Engineer: The site on this CD1375-like domain-containing protein poses a problem of mixed chemistry: its helices expose leucines and phenylalanines, while basic side chains and loop backbone lie alongside. A minibinder has to cover the greasy surface without stranding the polar groups.

The target sequence is: MKILLLLVRIFLQEEGIDMMIKLFAIDLYYGRMAWSSFVKKGFSEFINNKTKEQLAIMCDEELLAEILAS

The starting binder is: ENKLEKFVEENEEKADELVRKAIKALKENPTEEEVKELDDLADELIKDYKKKYGDENSREYDILAFVLALIVGLALVHYEAKQ

In silico complex, binder last:
């Protein structure tokens, strides 16, 4: 089975970008990944900005600032 | 067929190697070198994609980068848990 092709197809579905953003935000929220590490992955500014927006929904101002400073 | 699907199919050997090594790393105690090999394979696929399509700010690029980061990231987390 072509696992990479299957994963790519899953995220190519209409809601794939939204799912991707939510998964990033969850990892950042629980501290499994630093913000600086996320940015180094080289995603588009659209993805970076949407991930910040999702974090703002999940976090109060203090936690959001703490995550974005990481 | 989407161009990202075509790209993965055209690069089947690297894609299968990356997945095979990631599965091994998740089933065993991976070494730092094994995790680096995964990161290098992912970087090679990204470079090959950019060479062919040249667009870093596309939906297809972001999905490829995400899926590769997911695979390599799982192996890295497992490696760190075993230290």
């Amino acid at each position: 089975m072509k696992i990479l092709l299957l994963l790519v197809r899953i995220f190519l579905q209409e809601e794939g970008i939204d799912m991707m953003i939510k998964l990033f935000a969850i990892d950042l929220y629980y501290g499994r990944m630093a913000w600086s590490s996320f940015v180094k992955k080289g995603f588009s500014e659209f993805i970076n900005n949407k991930t910040k927006e999702q974090l703002a929904i999940m976090c109060d101002e203090e936690l959001l600032a703490e995550i974005l400073a990481s | 067929e989407n161009k990202l699907e075509k790209f993965v199919e055209e690069n089947e050997e690297k894609a299968d190697e990356l997945v095979r090594k990631a599965i091994k790393a998740l089933k065993e105690n991976p070494t730092e070198e094994e995790v680096k090999e995964l990161d290098d394979l992912a970087d090679e696929l990204i470079k090959d994609y950019k060479k062919k399509y040249g667009d870093e700010n596309s939906r297809e690029y972001d999905i490829l980068a995400f899926v590769l980061a997911l695979i390599v990231g799982l192996a890295l987390v497992h490696y760190e848990a075993k230290q």

Analyst: Every structure and every effect on binding here comes from computation rather than measurement. Binder helix 1 lies against target L4, L5 and V8, with salt bridges to target K2 and R9. Helix 3 sets I63, F66 and V67 around target F11. Each mutant is made from and compared with the reference, meaning the best design so far.

Engineer: Is the Y61G mutant worse at binding than the starting design?

Analyst: Yes, it is predicted to be worse. Y61 in helix 3 only grazes target K41 and G42, and glycine makes no lasting contact. So little is lost that the cost may lie in glycine's tendency to loosen a helix.

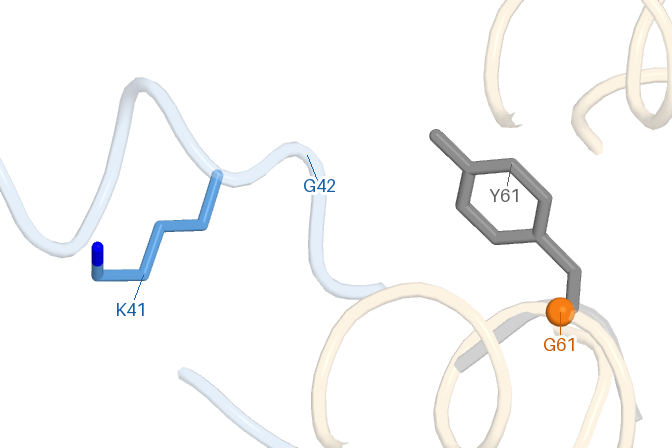
Y61G beside target K41 and G42, with the old side chain gray, the new one orange and target residues blue. In every panel, a dashed line is a polar contact in that particular model; the text follows the consensus of the predictions, so the two can differ.

Engineer: Is V67W expected to keep, gain or lose binding?

Analyst: It is expected to lose binding. Tryptophan keeps valine's contacts with target L7 and F11, adds target V8 and hydrogen-bonds to the L7 backbone. However, binder L68 and I71 lose target L4 and L7 respectively, suggesting that the large ring lifts its helix 3 neighbours away.

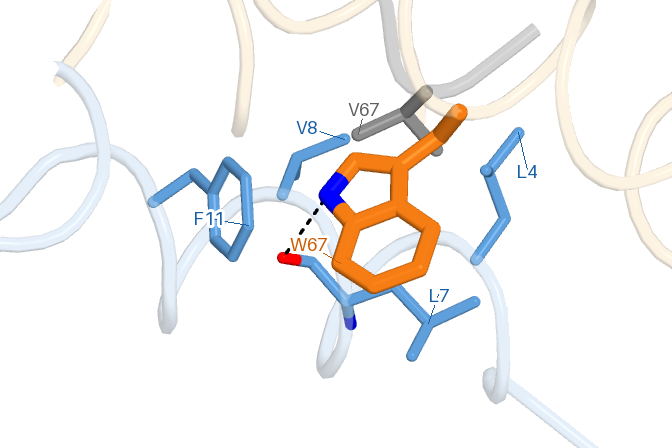
V67W among target L4, L7, V8 and F11.

Engineer: Categorise I63M: affinity-enhancing, affinity-reducing or affinity-neutral.

Analyst: Strongly affinity-reducing, by prediction. Isoleucine nestles against target F11, L12 and I17, whereas the mutant cannot be placed reliably. A compact, branched side chain may suit this patch better than flexible methionine.

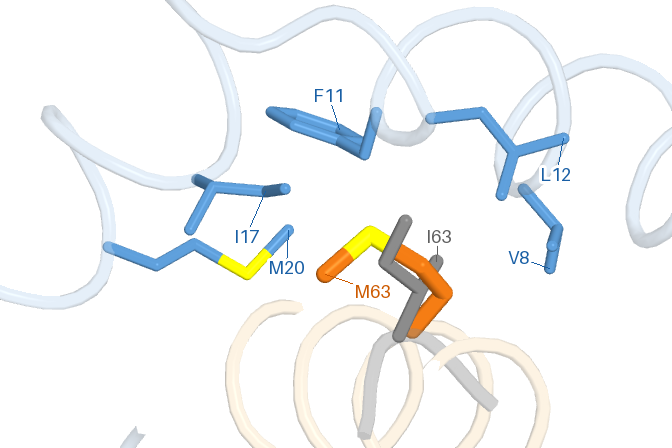
I63M with target V8, F11, L12, I17 and M20.

Engineer: How does N57D alter the way the binder recognises the target?

Analyst: Predicted recognition is essentially unchanged. Either residue rests against target S44 from a binder loop, and the added charge forms no salt bridge. N57 stays.

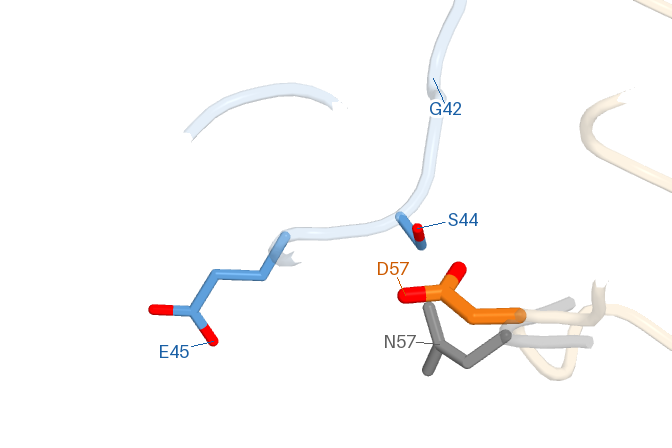
N57D near target G42, S44 and E45.

Engineer: Does A65F show enhanced affinity over the reference?

Analyst: No, computed affinity is diminished. Alanine in helix 3 touches target F43, and phenylalanine also reaches target K41. That added contact does not explain the loss. The starting design remains the reference.

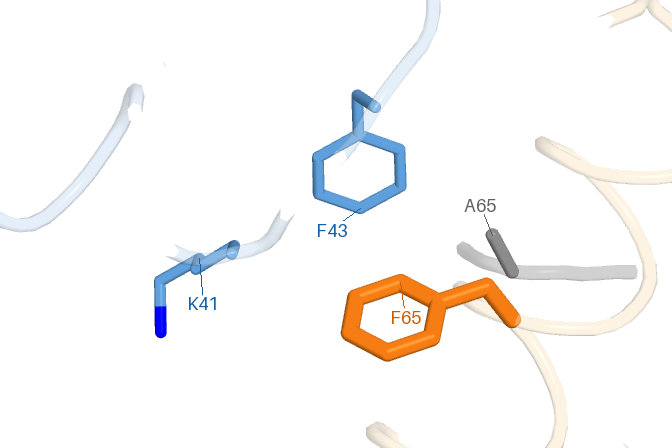
A65F beside target K41 and F43.

Engineer: Is A65K worse at binding than the reference?

Analyst: No, it is predicted to be better, and becomes the reference. Lysine keeps the contact with target F43 and hydrogen-bonds to the backbone of target K41 and G42, although binder N57 leaves target S44. This target loop seems to reward a donor for its carbonyls, which neither alanine's nor phenylalanine's side chain offers.

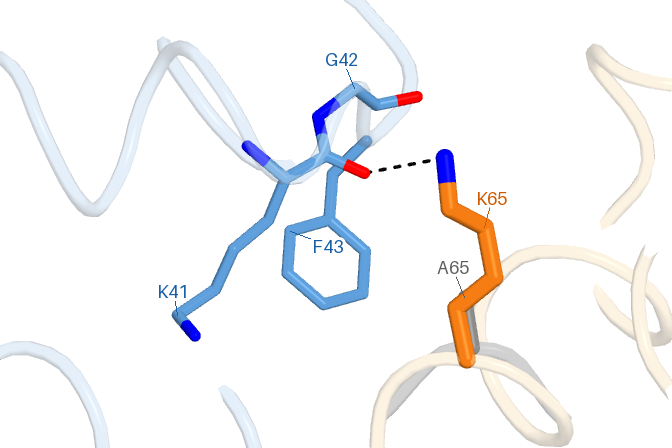
A65K beside target K41, G42 and F43.

Engineer: Should N2S+R59L+A69F keep, gain or lose binding?

Analyst: It is expected to gain, and all three replacements carry forward. In helix 3, L59 gives up arginine's contact and backbone hydrogen bond with target L12, keeps target I17 and adds target F46 and I47. F69 reaches target K41 and F43, where alanine had no stable partner. Binder S2, in a loop, only skims target L12, and binder I63 shifts from target I17 to M20. Wider hydrophobic coverage plausibly helps, but this mutant cannot apportion the credit.

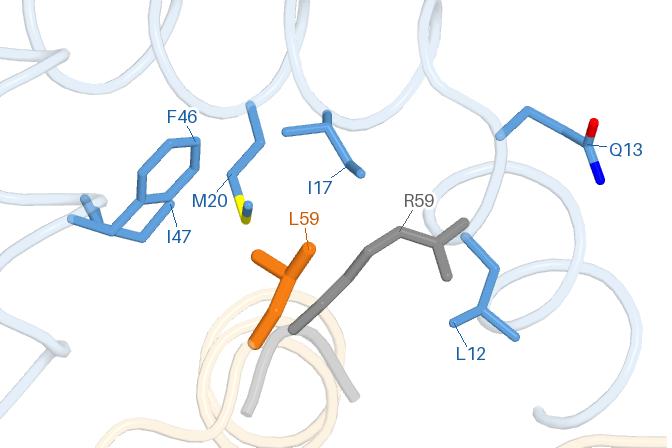
R59L among target L12, Q13, I17, M20, F46 and I47.

Engineer: Is K82R affinity-enhancing, reducing or neutral?

Analyst: Neutral, as modelled. Neither side chain engages the target from the far end of helix 3, so K82 stays.

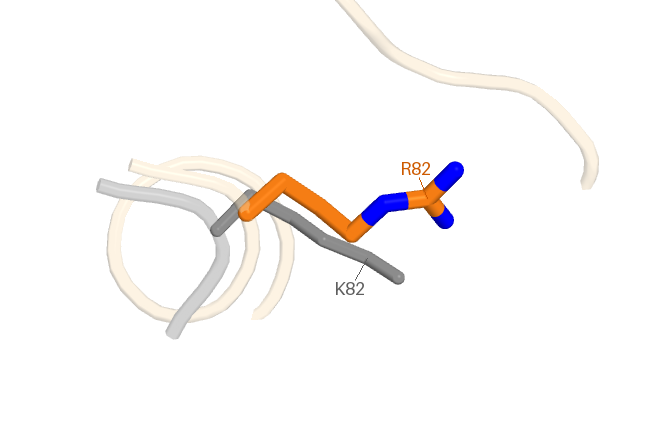
K82R, with no target residue near enough to draw.

Engineer: What does K27I+Y49F+S58E+G73D do to recognition?

Analyst: Predicted recognition improves, making this the reference. In helix 3, D73 forms a salt bridge with target R32 that glycine could not, and E58 settles against target S44, which serine only brushed. Binder I27 and F49, in helices 1 and 2, stay off the target. Binder V8 gains target V8, while binder L59 loses target I47 and binder I71 loses target L7. The charge pair is a plausible contributor, though it is not isolated.

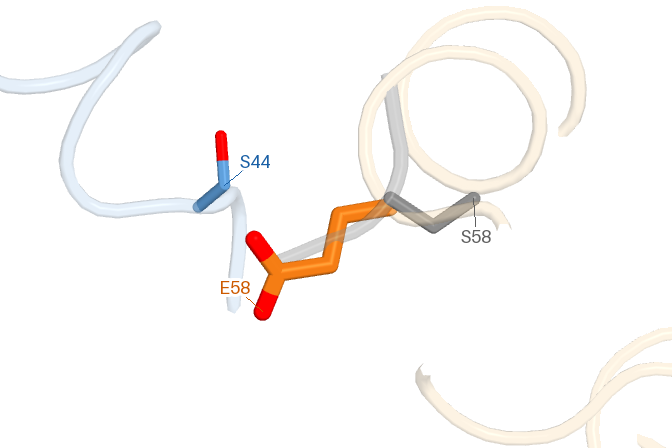
S58E beside target S44.

Engineer: Does L59R enhance affinity over this reference?

Analyst: No, modelled affinity is diminished, so L59 stays. Arginine recovers its hydrogen bond to the target L12 backbone and keeps target I17, but loses target F46, and binder I63 loses target M20. This single reversal suggests that leucine's nonpolar fit is worth more here than the hydrogen bond.

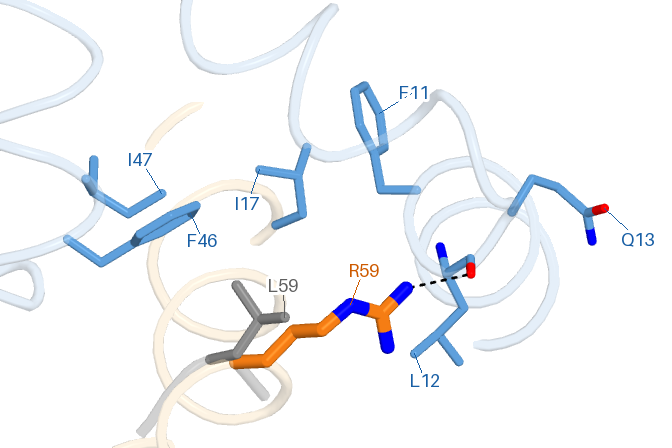
L59R among target F11, L12, Q13, I17, F46 and I47.

Engineer: Is E58N+L59F+I63L+L68I a worse binder than the reference?

Analyst: Yes, it is predicted to be far worse. Each of these helix 3 positions surrenders something: N58 loses target S44, F59 loses target F46, L63 loses target M20, and I68 scarcely reaches target L4. Three replacements remain hydrophobic, so shape probably matters as well as greasiness, but none can be blamed alone.

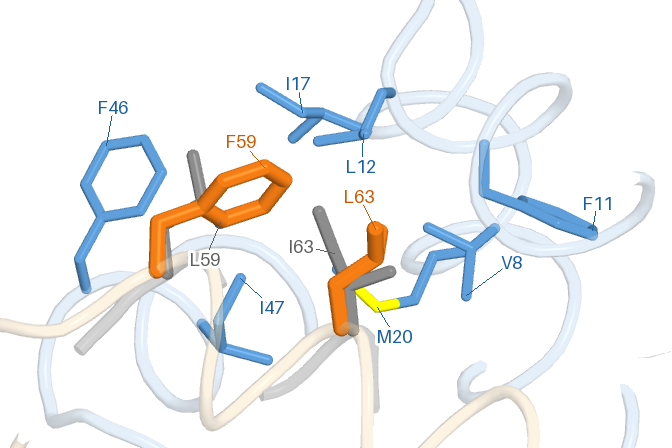
I63L and L59F among target F11, L12, I17, M20 and F46.

Engineer: Is E32D+E33K+K65N+D73K likely to keep, gain or lose binding?

Analyst: A large loss is predicted. N65 retains target F43 and the backbone bond to target K41, but misses target G42. K73 trades the bridge with target R32 for one with target D27, and binder F69 slips from target F43 to F24. The two helix 2 positions make no target contact before or after. The shorter donor and reversed charges may each contribute.

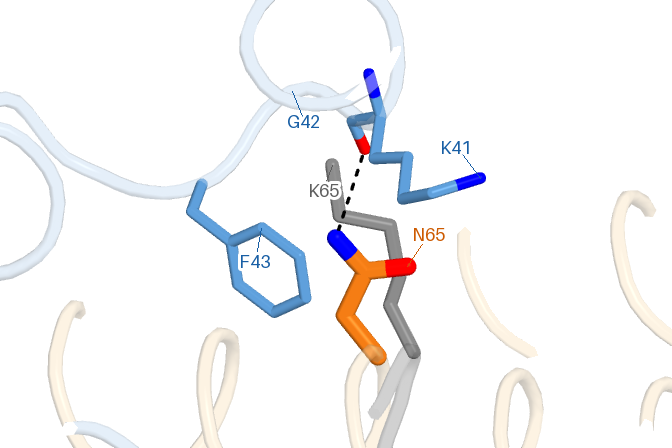
K65N beside target K41, G42 and F43.

Engineer: Categorise L45F by its effect on affinity.

Analyst: Affinity-neutral in the prediction, so L45 stays. From helix 2, phenylalanine makes fuller contact with target L4 than leucine does, but binder L68 loses that same residue, and binder L4 and V8 lose target L12 and V8 respectively. Gain and losses appear to cancel.

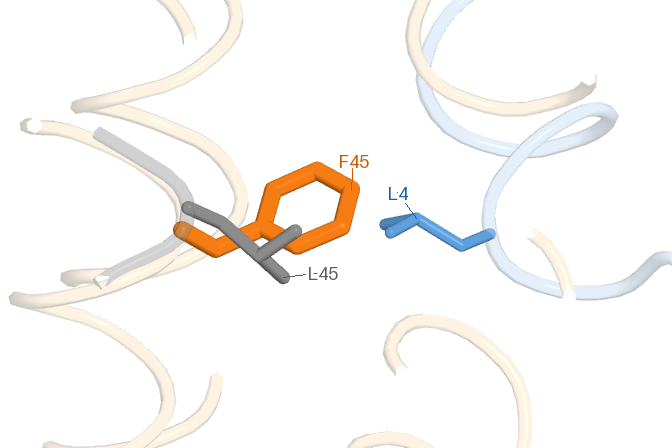
L45F beside target L4.

Engineer: How does S2T+V8I+K65A+F69A alter recognition?

Analyst: Computed recognition worsens greatly. A65 loses the backbone bonds to target K41 and G42 and hardly meets target F43, while A69 abandons target K41 and F43. T2 touches target L12 more fully, and I8 keeps valine's partners, target L4, L5 and V8. Releasing the target loop is the likeliest cause, though the replacements are not separated.

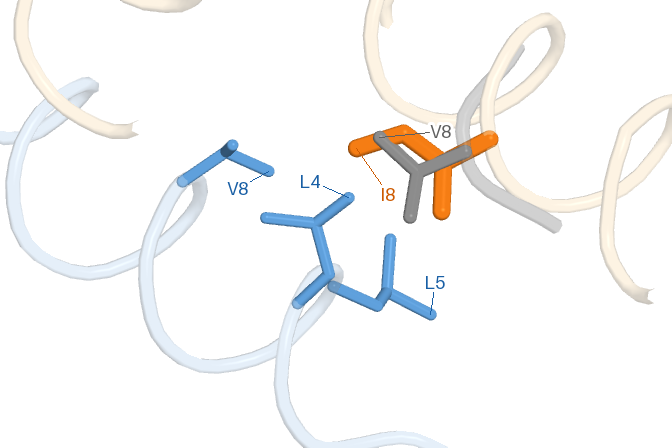
V8I against target L4, L5 and V8.

Engineer: Does E9D+L45K+F66W show enhanced affinity?

Analyst: No, predicted affinity is greatly diminished, and no dependable binding arrangement emerges. In the reference, binder E9 touches target L5 and pairs with target R9, binder L45 grazes target L4, and binder F66 sits among target F11, M20, L23 and F24. A shorter acid, a charge near nonpolar surface or an oversized ring could each be responsible.

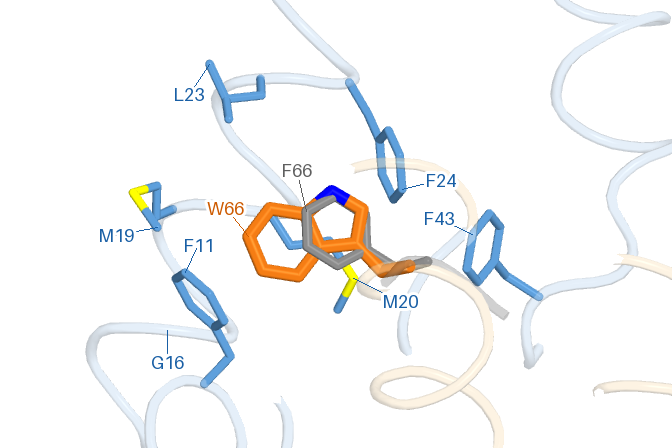
F66W with target residues including F11, M20, L23 and F24.

Engineer: Is L4I worse at binding than the reference?

Analyst: Yes, it is modelled as worse. Isoleucine in helix 1 still meets target V8 and L12, but binder E1 loses its salt bridge with target R9, and binder V8 loses target V8. Branching closer to the backbone may shift the start of this helix.

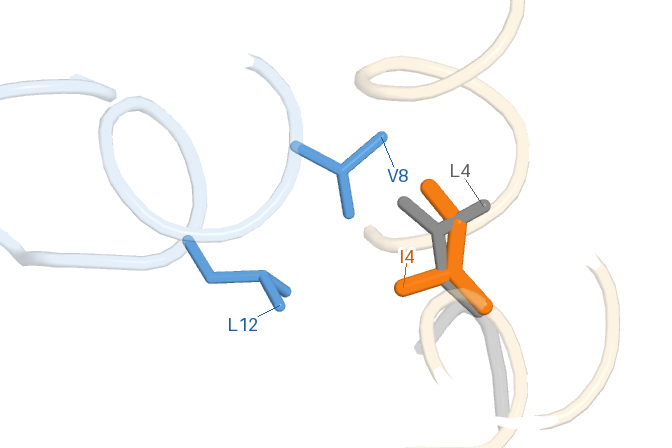
L4I against target V8 and L12.

Engineer: Would V8I+L59K+F69A keep, gain or lose binding?

Analyst: It is expected to lose heavily. K59 holds target I17 but not F46, and A69 gives up target K41 and F43. I8 keeps valine's contacts, though binder L4 loses target L12 and binder I63 loses target M20. Reduced hydrophobic coverage would fit the L59R result, but each replacement's share is unknown.

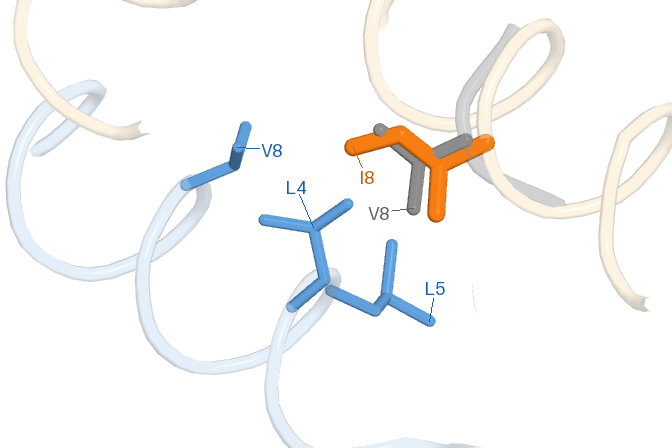
V8I beside target L4, L5 and V8.

Engineer: Which design comes out best overall?

Analyst: The one carrying N2S+K27I+Y49F+S58E+R59L+A65K+A69F+G73D. It is predicted to bind far better than the start, with a confidently modelled interface.

Its sequence is: ESKLEKFVEENEEKADELVRKAIKALIENPTEEEVKELDDLADELIKDFKKKYGDENELEYDILKFVLFLIVDLALVHYEAKQ

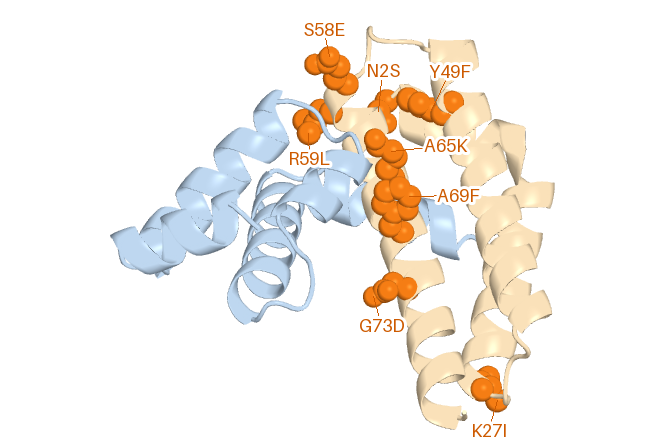
The final complex, with the target pale blue, the binder pale orange and side chains that differ from the start as orange spheres.

Engineer: What does this target want from a binder?

Analyst: The predictions favour a closely fitted hydrophobic face on helix 3: L59 against target I17 and F46, I63 against target F11, L12 and M20, F66 among target F11, M20, L23 and F24, and V67 against target L7 and F11. Helix 1 adds aliphatic L4 and V8, with acidic E1, E5 and E9 around target R9.

At the target's K41 to S44 stretch, they favour a long donor, binder K65, for the backbone, alongside binder D62 hydrogen-bonded to target S44. An aromatic at binder position 69 and an acid at 73 facing target R32 also belong to the favoured design, although their support comes only from combined replacements.

They disfavour glycine at binder position 61, phenylalanine at 65, tryptophan at 67 and arginine at 59. Even mild-looking swaps such as I63M and L4I reduce predicted binding, so these nonpolar positions appear to need a particular shape as well as hydrophobicity.